The target was a DUF1573 domain-containing protein.

Target sequence: MKGRNGKVMVAIVLSALFASSMNITGTSASTMSHHNNDFELYIEGGIGLTIGAINYGNHTLQVNFTITVGIIRPPMSGEFYVPPGQGHELRIINPFSLPLPITVTLSAENESITRSGIVIFIFVIFFD

Starting binder sequence: DSREMAFTLGGAVQSGDKEKIRKAARALIKYYKEKYKKEKDPERKLMIQEAIDAFKRLLEAASQ

Structure prediction before any mutation:
């Protein structure tokens, strides 16, 4: 049970509309060589769903997501891109008339995180 | 109504009080089991069952 409680990093809100002007590191991106370990992925509940990534690497990061609400509904899938030295996030608030299970997977460069929980009204509550 | 129950559950989760989470989840399970019995539309019955199952998983998580 320990270490399975997903810690959603409380990041300052970074959206897909956030300009690529934010420099995440104090050095040139050319000085960071670890490709696969140069980013963070996060999934946060609470009021609505927040998904995002922070790219510490030297190459644009493609982040793929899959969101399934309810068992019988097709999953929602998409992607967003994070330039070097930047962070991006998406916020989703979608009130449903019925509570439904939710599963969220976020992946980039052979790494992924998955959280499962429930959507009730405007809330997203993860089991972990 | 169901929105009040949602806020009760949301508050319980935010507080980290597992007993409050269990109480709220059990109340929601009971509420949606009654809605399941009254629902005639097969698709909506399935969605209500999905909700019940999800609350049971939440109850299990709060019991560990």
């Amino acid at each position: 049970m320990k270490g399975r409680n997903g810690k959603v990093m409380v990041a300052i809100v970074l959206s897909a509309l956030f300009a690529s002007s934010m420099n995440i590191t104090g050095t040139s991106a050319s000085t960071m060589s670890h490709h696969n370990n140069d980013f963070e992925l996060y999934i946060e509940g609470g009021i609505g769903l927040t998904i995002g990534a922070i790219n510490y690497g030297n190459h644009t990061l493609q982040v793929n997501f899959t969101i399934t609400v309810g068992i019988i509904r097709p999953p929602m899938s998409g992607e967003f891109y994070v330039p070097p030295g930047q962070g991006h996030e998406l916020r989703i608030i979608n009130p449903f008339s019925l509570p439904l299970p939710i599963t969220v997977t976020l992946s980039a460069e052979n790494e992924s995180i998955t959280r499962s929980g429930i959507v009730i009204f405007i809330f997203v509550i993860f089991f972990d | 109504d169901s929105r009040e129950m949602a806020f009760t559950l949301g508050g319980a989760v935010q507080s980290g009080d597992k007993e409050k989470i269990r109480k709220a989840a059990r109340a929601l399970i009971k509420y949606y089991k009654e809605k399941y019995k009254k629902e005639k539309d097969p698709e909506r019955k399935l969605m209500i069952q999905e909700a019940i199952d999800a609350f049971k998983r939440l109850l299990e998580a709060a019991s560990q």

Every structure and every effect on binding described here came from computation, with nothing measured experimentally.

The first round made three mutations in the binder: tyrosine 32 to valine, glutamate 50 to threonine and arginine 57 to tyrosine. Predicted affinity fell sharply, so the starting design remained the template, the best design so far. Originally, Tyr32 lay against target Pro99 and Arg57 against target Phe127, while Glu50 touched target Gly70, Ile71 and Pro101 and hydrogen-bonded to the Ile71 backbone. The variant could not be placed reliably, and no single mutation could be blamed.

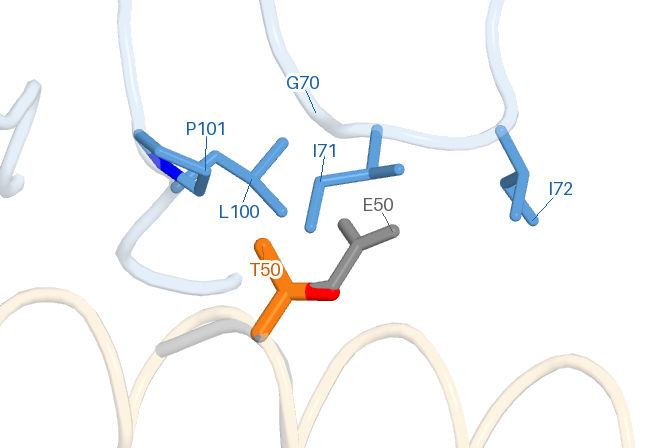
Glutamate 50 (gray) to threonine (orange), overlaid on the earlier pose, with target Gly70, Ile71, Ile72, Leu100 and Pro101 in blue. In every panel, a dashed line is a polar contact in that particular model; some don't hold up in repeat predictions, and the text doesn't count them.

Leucine 46 to isoleucine, in the binder's third helix, raised predicted affinity and entered the template. Both side chains only grazed target Ile72, and binder Ala6 lost its contact with target Phe123, so the contacts did not explain the gain.

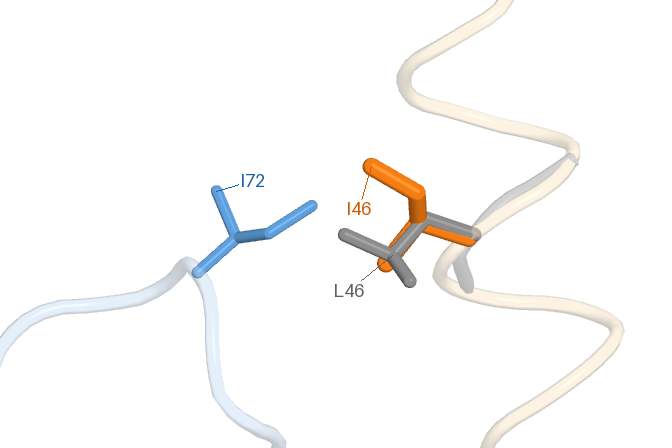
Leucine 46 to isoleucine near target Ile72, overlaid on the new pose.

Glutamate 50 to aspartate, on the same helix, was predicted to destabilize the complex and was dropped. Aspartate kept the charge, the hydrogen bond and the packing against target Ile71 and Pro101, but lost Gly70. Being one methylene shorter, it probably covered this target loop less well.

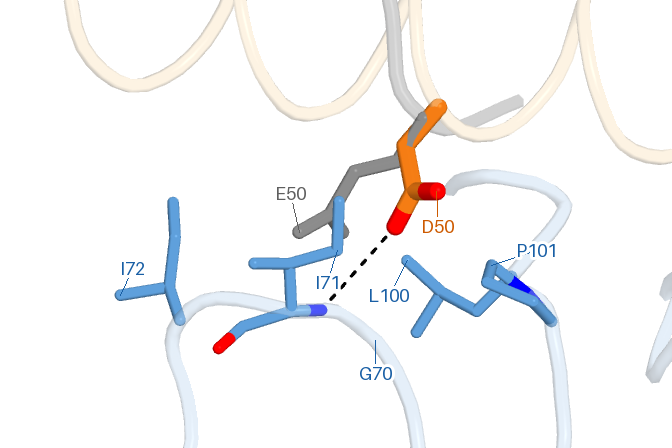
Glutamate 50 to aspartate beside target Gly70, Ile71 and Pro101.

With glutamate 50 to methionine, predicted affinity fell below the template's. Methionine reached target Gly70, Ile71 and Pro101, and binder Met47 gained a contact with Ile71, but the hydrogen bond disappeared. Together with aspartate, this suggested that the site rewarded both reach and a polar tip.

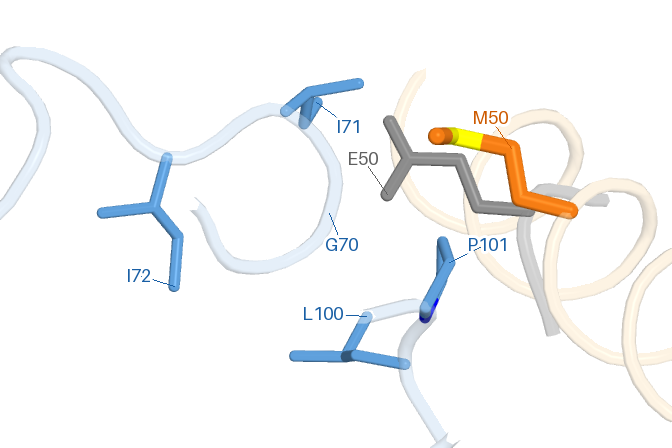
Glutamate 50 to methionine beside target Gly70, Ile71 and Pro101.

The next round combined leucine 28 to isoleucine, glutamate 43 to aspartate and glutamate 50 to glutamine. It was predicted to destabilize the complex greatly. In the template, Leu28 met target Ile120 and Glu43 met target Ile72, but the variant had no dependable model. Glutamine offers both length and polarity, yet its own effect could not be separated from the others.

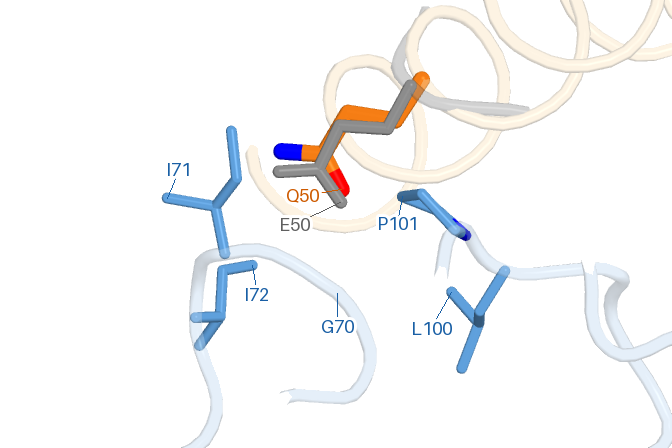
Glutamate 50 to glutamine with target Gly70, Ile71 and Pro101.

Phenylalanine 7 to methionine, methionine 47 to isoleucine and leucine 58 to phenylalanine together lowered predicted affinity steeply. The template's Phe7 had rested on target Phe121 and Phe123, its Met47 on target Ile72, Leu98 and Leu100, and its Leu58 on target Ile125 and Phe127. The new contacts were uncertain, but since every replacement was hydrophobic, shape probably mattered at one or more of these sites.

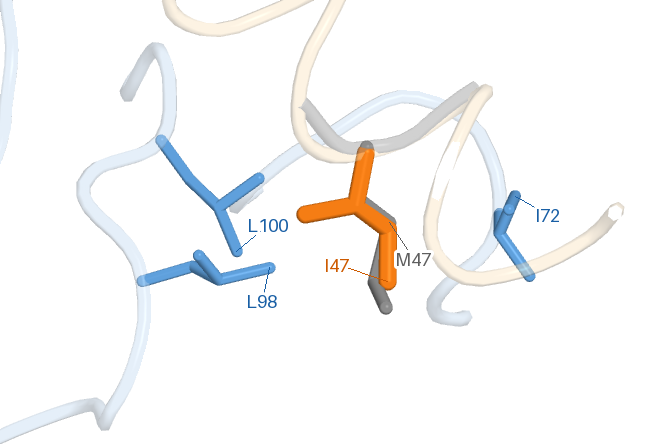
Methionine 47 to isoleucine, overlaid on the earlier pose, with target Ile72, Leu98 and Leu100.

Arginine 3 to serine, serine 15 to glutamine and arginine 57 to tyrosine came next, and predicted affinity fell far below the template's. Binder Arg3 and Arg57 had touched target Phe121 and Phe127 respectively, whereas Ser15 had no lasting partner. Arginine can lie flat against aromatic rings, but without a trustworthy model, the loss of such packing was only a possible cause.

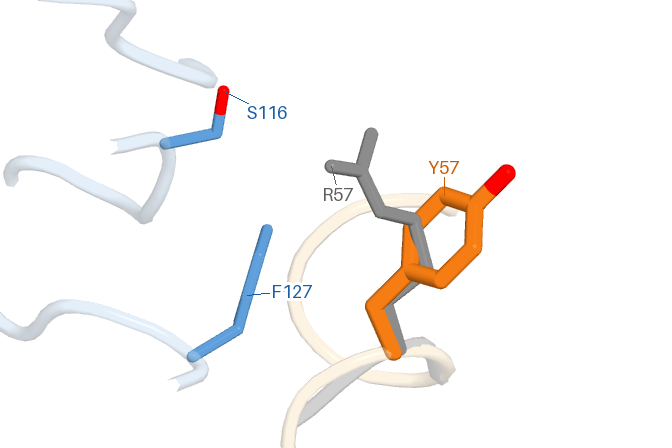
Arginine 57 to tyrosine, overlaid on the earlier pose, with target Ser116 and Phe127.

Tyrosine 32 to alanine, in the second helix, was predicted to destabilize the complex severely, leaving no convincing binding arrangement. The template's tyrosine had covered target Pro99. Aromatic rings pack well against proline, and a methyl group presumably could not replace that surface. Valine in the first round had also lacked the ring.

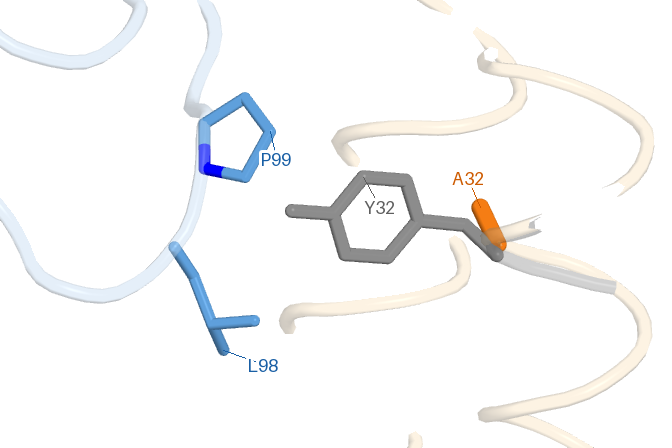
Tyrosine 32 to alanine, overlaid on the earlier pose, with target Leu98 and Pro99.

Alanine 51 to valine brought a large fall in predicted affinity. The template's Ala51 also sat against target Pro99. Although the variant's placement was unresolved, a branched side chain plausibly crowded a spot where the third helix approached the target closely.

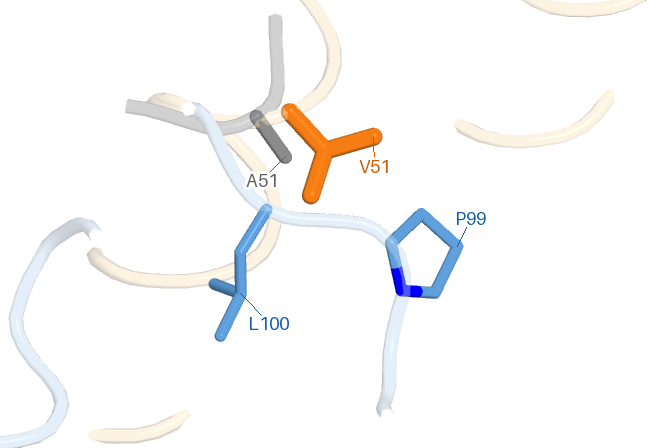
Alanine 51 to valine beside target Pro99 and Leu100.

Isoleucine 48 to histidine was predicted to stabilize the complex and was carried forward. Isoleucine had touched target Leu98, while histidine made no persistent target contact. Binder Glu50, however, gained packing against target Leu100, so the third helix may have settled more favorably against the target.

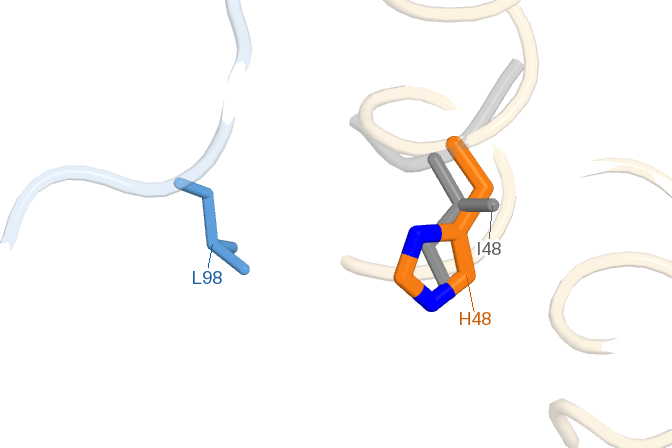
Isoleucine 48 to histidine near target Leu98.

After the mutation of phenylalanine 55 to leucine, predicted affinity fell heavily, and the template was retained. The ring had spanned target Pro99, Ile118 and Ile120, whereas leucine reached only Ile118. Binder Ile46 also lost target Ile71, and binder Met47 lost target Ile72. The larger ring apparently bridged the proline-bearing loop and the neighboring strand.

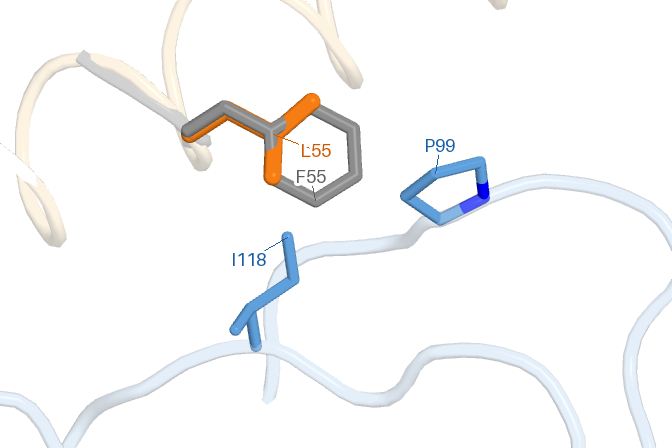
Phenylalanine 55 to leucine, overlaid on the new pose, with target Pro99 and Ile118.

Lysine 40 to threonine, in a binder loop, left predicted affinity about the same and was not kept. Neither residue engaged the target consistently. New contacts elsewhere, from binder Leu9 to target Ile120 and binder Tyr32 to target Leu98, brought no evident benefit.

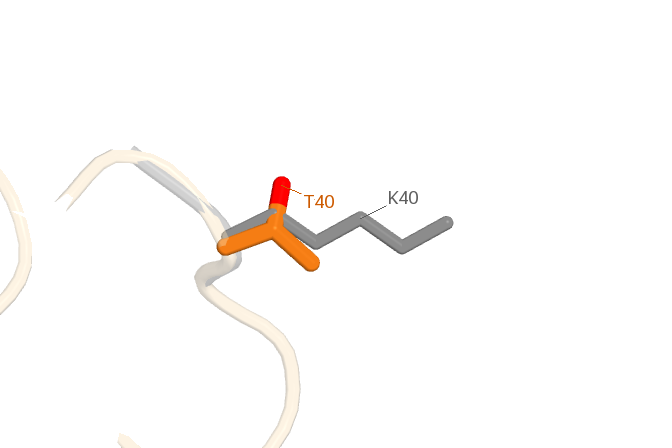
Lysine 40 to threonine, overlaid on the new pose, with no target residue close enough to draw.

Arginine 3 to alanine, in the first helix, lowered predicted affinity and was discarded. Arginine had leaned on target Phe121, and alanine found no steady partner, probably because it was too short to reach the ring.

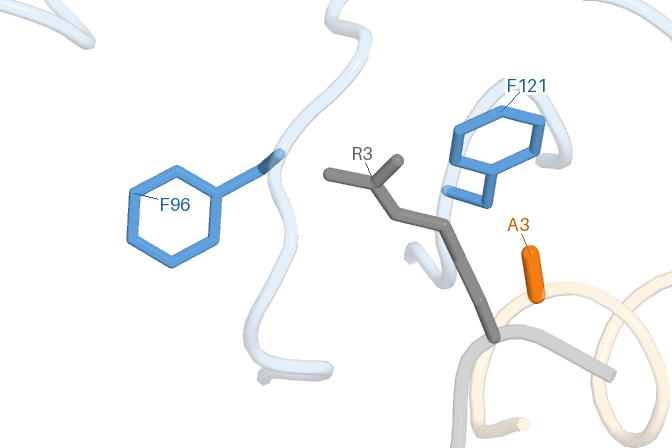
Arginine 3 to alanine with target Phe96 and Phe121.

Another round joined arginine 3 to methionine, valine 13 to alanine and lysine 40 to threonine. Predicted affinity held roughly level, and the template stood. Methionine preserved the contact with target Phe121, hinting that length mattered more than charge there. Alanine at binder position 13 still touched target Ile125, as valine had.

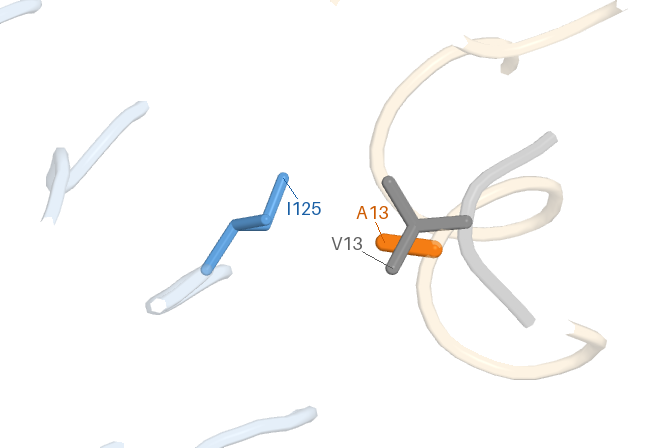
Valine 13 to alanine beside target Ile125.

Glycine 11 to glutamate made little difference to predicted affinity and was not adopted. This first-helix position had no regular target contact before or after. Binder Val13 picked up target Met22 and Asn23, and binder Leu58 picked up target Ile24, without apparent advantage.

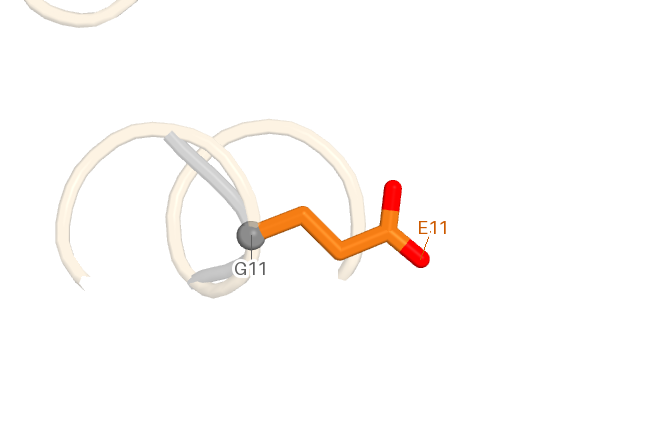
Glycine 11 to glutamate, overlaid on the new pose, with no target residue close enough to draw.

Valine 13 to alanine, alanine 27 to lysine and glutamate 60 to alanine were together predicted to stabilize the complex, and all three entered the template. Binder Ala13 kept the contact with target Ile125, positions 27 and 60 had no stable target partners before or after, and binder Arg3 lost target Phe121. These contacts did not account for the gain, and no one mutation could be credited.

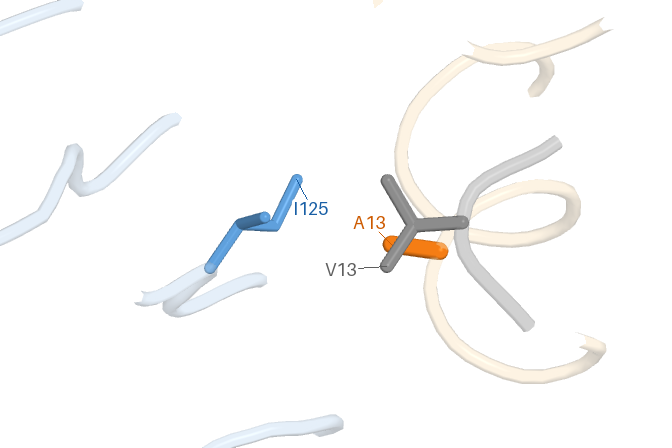
Valine 13 to alanine with target Ile125.

That template was the best design overall, with predicted affinity far above the start. It carried valine 13 to alanine, alanine 27 to lysine, leucine 46 to isoleucine, isoleucine 48 to histidine and glutamate 60 to alanine.

Final binder sequence: DSREMAFTLGGAAQSGDKEKIRKAARKLIKYYKEKYKKEKDPERKIMHQEAIDAFKRLLAAASQ

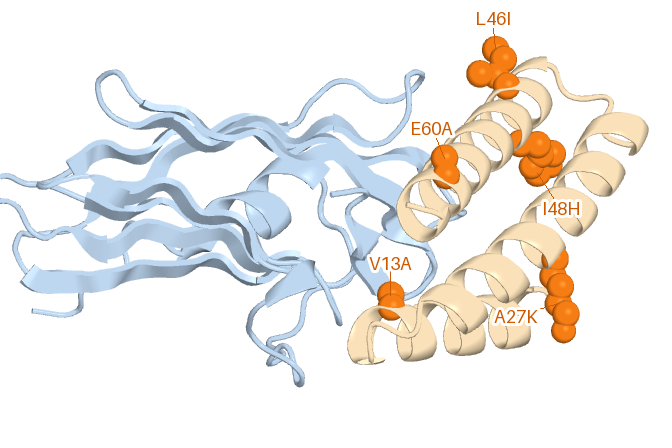
The final complex, with the target pale blue, the binder pale orange and side chains that differ from the start as orange spheres.

The predictions favored a binder closely fitted to a hydrophobic surface of strands and loops. Around target Pro99, they preferred aromatic rings at binder positions 32 and 55 and a small alanine at 51, with Phe55 also reaching target Ile118 and Ile120. At binder position 50 they favored glutamate, long enough to pack along target Gly70 and Ile71 and able to hydrogen-bond to the backbone there. Binder Phe7, Leu9, Leu28, Met47 and Leu58 covered the surrounding nonpolar surface, although none was tested alone.

Isoleucine was preferred to leucine at binder position 46, and histidine to isoleucine at 48, for less clear reasons. A long side chain appeared useful at 3, though its contact with target Phe121 did not survive in the final model. The changes to avoid, by these predictions, were removing the ring at 32 or 55, adding branched bulk at 51, trimming 3 to alanine, and shortening Glu50 or taking away its polar tip.